The surface this nanobody covers on its target, a DUF6953 family protein from an unclassified Frigoribacterium, is mostly helical. A helix near the N-terminus presents acidic side chains alongside a histidine and a tryptophan, and a neighbouring helix adds an aspartate and a phenylalanine.

The target sequence: MTTAQDIAHWLLEQIQDNGQRRTYQERIVRIIRNDFGEAWSYRNQNGNWAIDRTILREFGKLKSDHLIWDRSDQSWRIVTDDQLDLIRQREERSKERRAAIKVAGEARIAALTDTERAALQARKGEAAARRAKYRADRAVE

The starting nanobody: QVQLVESGGALVQPGGSLRLSCAASGFISSINSARWYRQAPGKEREWVAGMGKNPSRKSYEDSVKGRFTISRDDARNTVYLQMNSLKPEDTAVYYCNVFYGQIYWGQGTQVTVSS

Structure prediction before any mutation:
């Protein structure tokens, strides 16, 4: 009888077959539904088919640092040691840049006069309004 | 309909080698992916090794890395597990498992590593 562990190992093999090419969760869940049975899937809160949680729990036990999940397109891929090092270096540089921007921004705010402080708050409100409008306009699409 | 038959299990001394075979027969044109499991007495079945269609892409449980090699011969629809440097803790019934539209299981073959 096929178990969640069996399907988790099958998933690892599909990802390994693709290597550095992306393995999309949407395609995997379709194959699981067709070839292992619909009971191994569910509708998530966004209305999308998702892989049964017991499969993902078993799969989590198998993953290595070189198996990368990309949240933006919901895919997996395998990276080399050099690629993993580059990913980690980029993350550290990004953390350093964000920390520096935060420190500089805090210092700039601390140095503001009352008038400058008020103008900055008005600009933040305008930017937030533009973001809210952009999101609302995209939601109509 | 697909059927799997494992063979090659035996009694060997520690440090020895065995090659297990898993032959697929029936209405099957090409194995998609394959894997080996083992079950020692009183233990849960555990995954040992796996491979898909890409022969350079193989994966192994940590305790067997460097000692075991999974391979396949598509012309014979057969999957292999080469086991080297065998240890008493490798004693188990070994099962193959093949995906071809669904998962199929073999009956198991006994490997015993003992002095």
């Amino acid at each position: 009888m096929t178990t969640a562990q069996d399907i988790a190992h099958w998933l690892l093999e599909q990802i390994q077959d693709n290597g550095q090419r992306r393995t999309y969760q949407e395609r995997i869940v379709r194959i699981i539904r067709n070839d292992f049975g619909e009971a191994w899937s569910y509708r998530n809160q966004n209305g999308n088919w998702a892989i049964d949680r017991t499969i993902l729990r078993e799969f989590g036990k198998l993953k290595s640092d070189h198996l990368i999940w990309d949240r933006s397109d919901q895919s997996w891929r395998i990276v080399t040691d050099d690629q993993l090092d580059l990913i980690r270096q980029r993350e550290e540089r990004s953390k350093e840049r964000r920390a520096a921007i935060k420190v500089a921004g805090e210092a700039r705010i601390a140095a503001l006069t009352d008038t400058e402080r008020a103008a900055l708050q008005a600009r933040k409100g305008e930017a937030a309004a533009r973001r809210a409008k952009y999101r609302a306009d995209r939601a109509v699409e | 309909q697909v059927q799997l038959v494992e063979s090659g299990g035996a009694l060997v001394q520690p440090g020895g080698s065995l090659r297990l075979s898993c032959a697929a027969s029936g209405f099957i044109s090409s194995i998609n992916s394959a894997r080996w499991y083992r079950q020692a007495p009183g233990k849960e079945r555990e995954w040992v090794a796996g491979m898909g269609k890409n022969p350079s892409r193989k994966s192994y449980e940590d305790s067997v890395k460097g000692r075991f090699t999974i391979s396949r011969d598509d012309a014979r629809n057969t999957v292999y597990l080469q086991m080297n440097s065998l240890k008493p803790e490798d004693t188990a019934v070994y099962y193959c498992n093949v995906f071809y539209g669904q998962i199929y299981w073999g009956q198991g073959t006994q490997v015993t590593v003992s002095s």

Residues are numbered sequentially along each chain, with no antibody numbering scheme. All structures here, and all verdicts on whether binding rises, falls or holds steady, come from computation rather than measurement. Each candidate carries one swap in the nanobody and is compared with the parent, the best design so far.

The first candidate is R35Y, in CDR1, and predicted binding is greatly reduced. The nanobody's Arg35 lies against the target's Glu13 and forms a salt bridge with it. Tyrosine has no positive charge to offer, a likely cause, though the candidate cannot be reliably placed on the target.

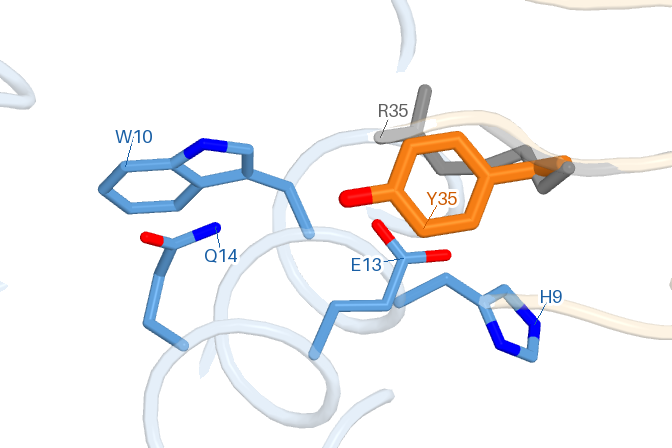
R35Y near the target's Trp10 and Glu13, overlaid on the parent's pose, with the old side chain in gray, the new one in orange and target residues in blue. These views use one predicted model apiece and draw its polar contacts as dashes; a bond that most other predictions lack is treated as absent in the text.

With S33W, also in CDR1, predicted binding falls sharply. The binder's Ser33 nestles against that same Glu13 and hydrogen-bonds to it. No trustworthy complex emerges with tryptophan, which may simply be too big.

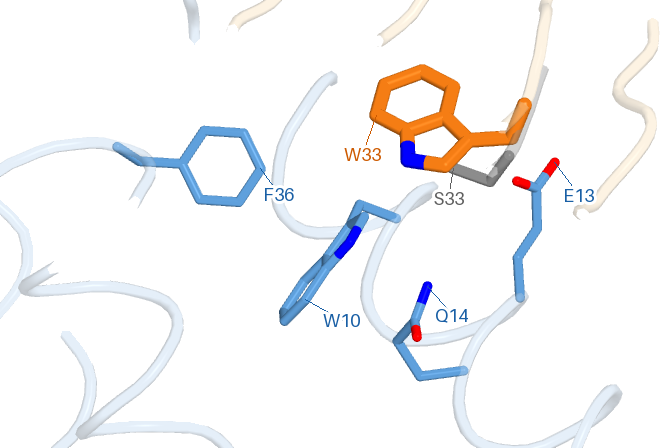
S33W with the target's Trp10, Glu13, Gln14 and Phe36.

S33H also leaves predicted binding much reduced. Histidine can donate a hydrogen bond, but its ring is far bulkier than serine, and again the binding arrangement is uncertain.

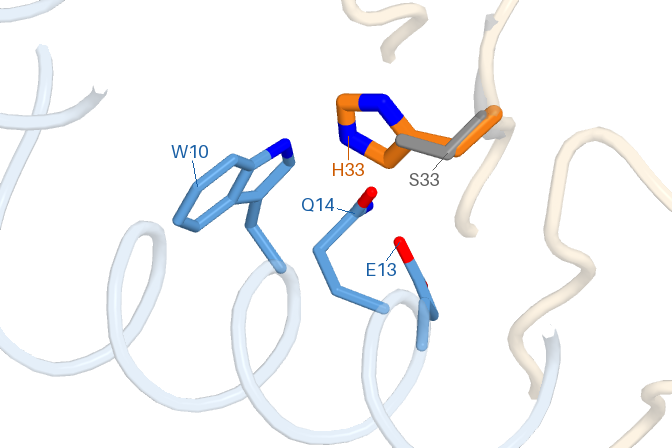
S33H, superimposed on the parent's pose, beside the target's Trp10, Glu13 and Gln14.

In CDR3, G101Y leaves predicted binding essentially unchanged. Glycine only grazes the target's Asp35, and tyrosine does no more, while the binder's Ile103 loses its contact with the target's Asp6. The parent stays.

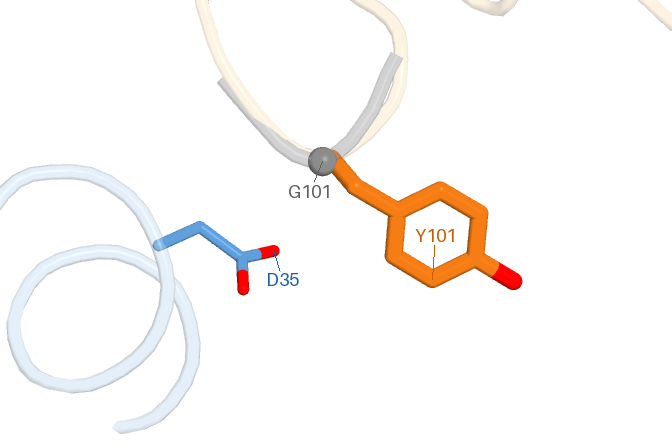
G101Y next to the target's Asp35.

Next comes F99L, which cuts predicted binding heavily. Phe99, in CDR3, rests against the target's Trp10, Asp35 and Phe36. Leucine is hydrophobic but lacks a flat ring to lay against the aromatic pair. That explanation is tentative, since the model settles on no dependable pose.

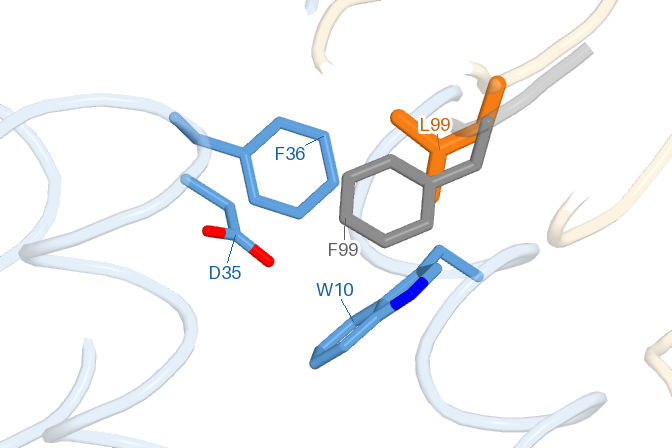
F99L among the target's Trp10, Asp35 and Phe36.

For S33L, predicted binding is again far lower. Leucine adds bulk and removes the hydroxyl that bonds to the target's Glu13. Where this candidate would sit is unclear.

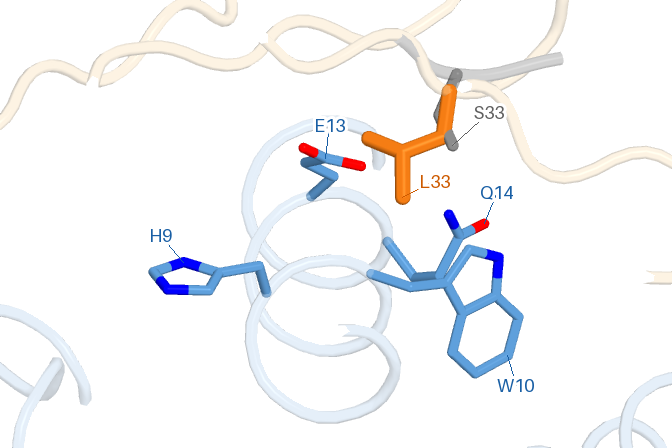
S33L, laid over the parent's pose, with the target's His9, Trp10, Glu13 and Gln14.

R57Y, in CDR2, improves predicted binding. Arginine lies against the target's Gln16 and hydrogen-bonds to its backbone. Tyrosine gives up the bond but keeps the packing and also reaches Ile78, on a target strand, while the binder's Arg35 gains contact with the target's His9. A ring against a hydrophobic side chain seems to be worth more than the lost bond. This candidate becomes the parent.

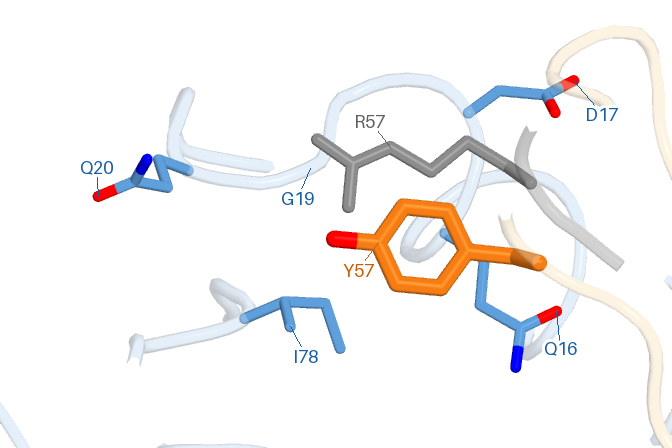
R57Y with the target's Gln16, Asp17 and Ile78.

Predicted binding improves with G101H, which is carried forward too. Like glycine, histidine merely brushes the target's Asp35, and the contact between the binder's Arg35 and the target's His9 disappears. The contacts do not explain the gain.

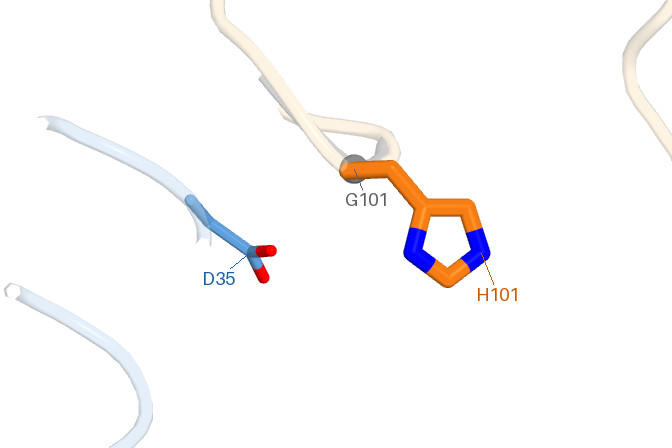
G101H beside the target's Asp35.

R35I brings a large drop in predicted binding. The salt bridge to the target's Glu13 is gone, and the nanobody adopts a different pose, with isoleucine against the target's His9. Taken with R35Y, this suggests that arginine's charge helps fix the binder's orientation.

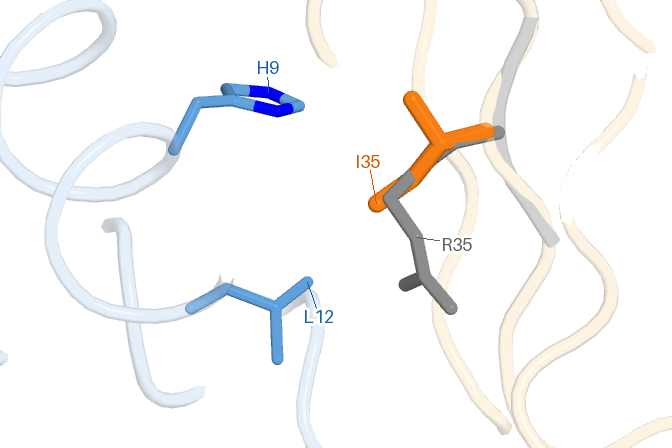
R35I near the target's His9 and Leu12, with the parent overlaid on the new pose.

After Y57H, predicted binding is strongly reduced. Histidine keeps the packing on the target's Gln16 and restores the hydrogen bond to its backbone, and the binder's Asn54 picks up packing on the target's Asp17. But the smaller, more polar ring no longer meets Ile78, apparently the more valuable partner.

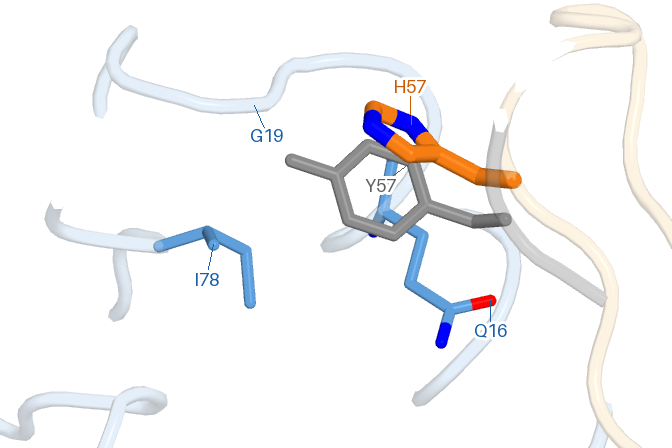
Y57H with the target's Gln16, Gly19 and Ile78.

M51I, in CDR2, lowers predicted binding steeply. Neither methionine nor isoleucine makes more than glancing contact with the target's Glu13, but the binder's Tyr57 comes away from Ile78. The effect may be indirect, with the branched side chain shifting the loop that holds the tyrosine.

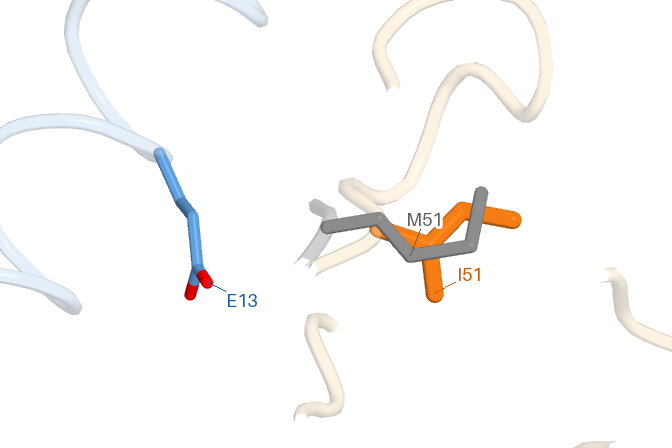
M51I close to the target's Glu13.

With S33N, predicted binding is far below the parent's. Asparagine still touches the target's Glu13 but hydrogen-bonds to Gln14 instead, and the binder's Asn32 loses the bond it makes to Gln14 in the parent. Even a modestly larger polar side chain appears to upset this local network.

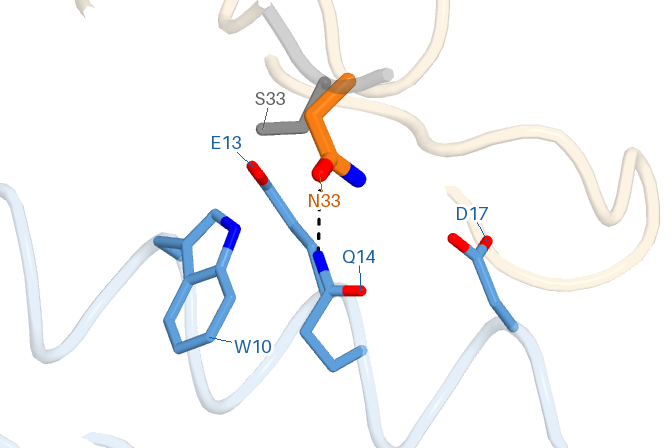
S33N among the target's Trp10, Glu13, Gln14 and Asp17.

F99L returns, now alongside Tyr57 and His101, and predicted binding is once more greatly reduced. This time there is a pose to inspect: leucine keeps the target's Trp10 but loses Asp35 and Phe36. Elsewhere, the binder's Arg35 packs against Glu13, and its framework Arg45 forms a salt bridge to the target's Asp6 and a hydrogen bond to the backbone of Met1. These gains evidently cannot replace a ring that spans both helices.

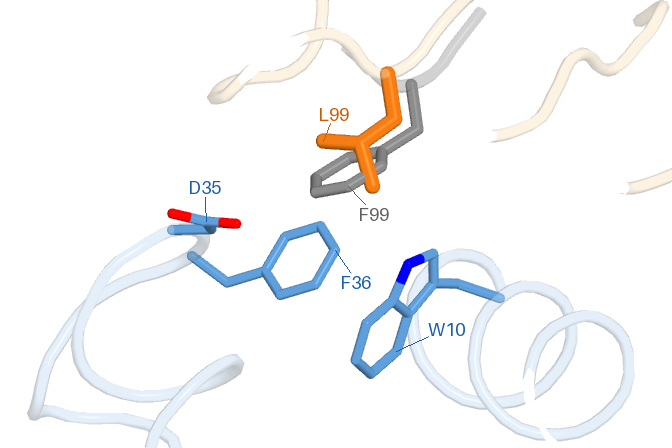
F99L in the updated parent, with the target's Trp10, Asp35 and Phe36.

The swap F99Y improves predicted binding. Tyrosine keeps all of phenylalanine's packing on the target's Trp10, Asp35 and Phe36, and adds a hydrogen bond to Asp35. The binder's Lys53 also settles against the target's Asp17. A ring tipped with a hydroxyl plausibly suits a patch that is aromatic with an acidic edge, and Tyr99 joins the parent.

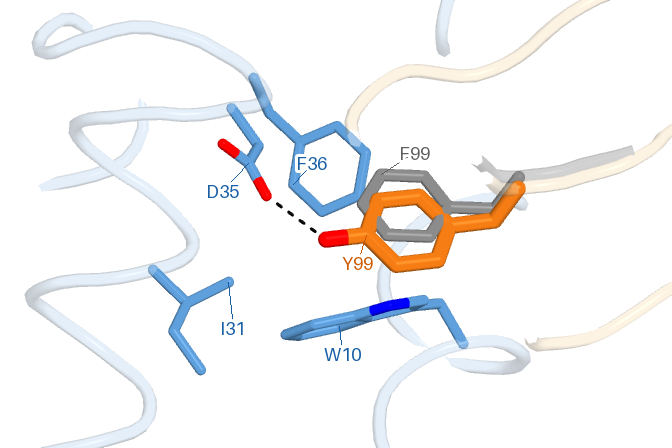
F99Y with the target's Trp10, Ile31, Asp35 and Phe36.

S56N makes no appreciable difference to predicted binding. Neither serine nor asparagine at this CDR2 position has a lasting contact with the target, and the swap is not kept.

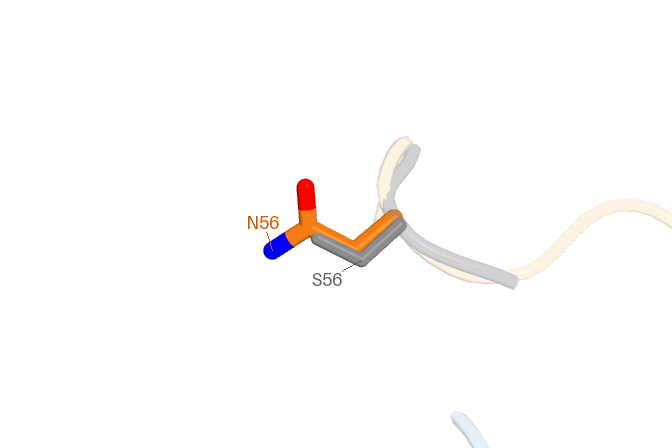
S56N, with no target residue near enough to draw.

Predicted binding drops a long way with S33E. Glutamate touches the target's Glu13 without hydrogen-bonding to it, takes over the bond to Gln14 from the binder's Asn32, and puts a negative charge near the target's Asp17. The binder's Tyr57 trades Ile78 for Asp17, and its Trp105 gains contact with Asp6. Repulsion probably adds to the problem common to the replacements for Ser33: all are larger, and none is seen to keep its bond to Glu13.

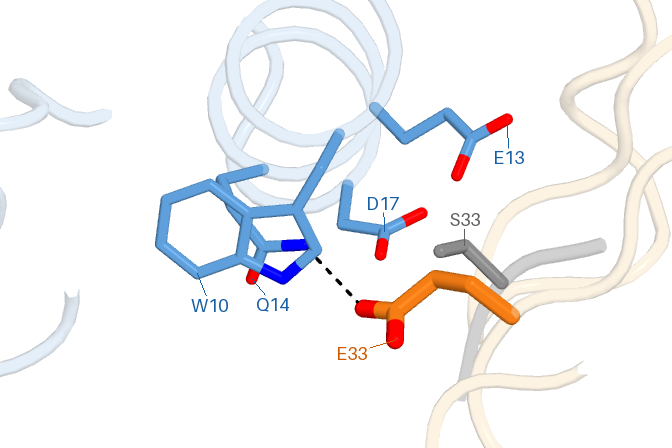
S33E with the target's Trp10, Glu13, Gln14 and Asp17.

Y57V reduces predicted binding. Valine still touches the target's Gln16 but falls short of Ile78. The binder's Lys53 also loses its packing on Asp17, while Trp105 gains some on Asp6. Hydrophobic character without reach does not seem to be enough.

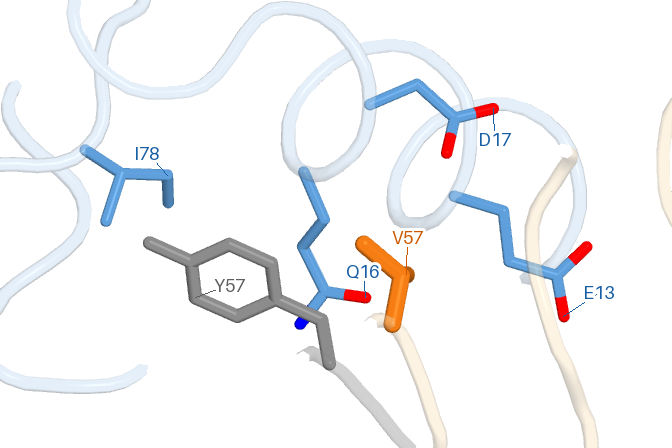
Y57V near the target's Gln16, Asp17 and Ile78.

With I103F, in CDR3, predicted binding is improved, and the swap is kept. In the parent, isoleucine packs only against the target's Phe36. Phenylalanine holds that contact and extends to Thr2, Asp6, Ile7 and Trp10, so the broader ring probably fills a largely hydrophobic space that isoleucine leaves open.

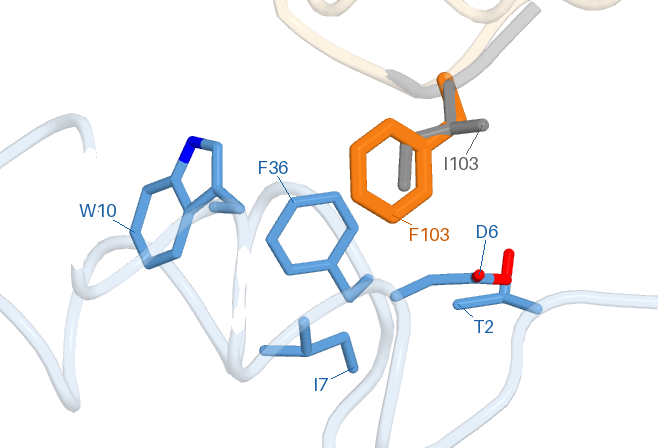
I103F surrounded by the target's Thr2, Asp6, Ile7, Trp10 and Phe36.

The best design overall is R57Y/F99Y/G101H/I103F. Its predicted binding is greatly improved over the starting nanobody's, and its interface is modelled with confidence.

Its sequence: QVQLVESGGALVQPGGSLRLSCAASGFISSINSARWYRQAPGKEREWVAGMGKNPSYKSYEDSVKGRFTISRDDARNTVYLQMNSLKPEDTAVYYCNVYYHQFYWGQGTQVTVSS

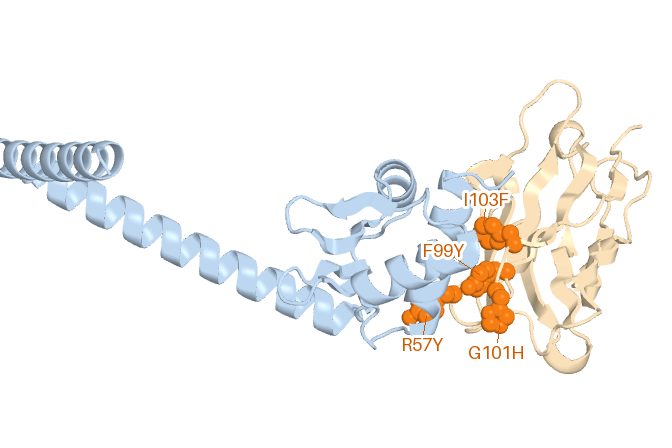
The final complex, with the target in pale blue, the nanobody in pale orange and the swapped side chains as orange spheres.

For this target, the predictions favor a preserved polar core with aromatic packing on either side. At the core, the target's Glu13 takes a hydrogen bond from the binder's small Ser33 and a salt bridge from its Arg35. Around the target's Trp10 and Phe36, CDR3 does best with phenylalanine at 103 and tyrosine at 99, whose hydroxyl also serves Asp35. In CDR2, tyrosine at 57 bridges the target's Gln16 and Ile78. Histidine is favored at 101 for reasons the contacts leave open, and position 56 is indifferent to the one swap tried.

Other binder contacts are present but untested: Asn32 with Gln14, Tyr37 with Asp6, Trp47 with His9, and backbone hydrogen bonds linking Lys53 and Asn54 to Asp17. The predictions argue against adding bulk or negative charge at 33, removing the positive charge at 35, giving up the ring at 99, putting isoleucine at 51, or using a side chain at 57 that misses the target's Ile78.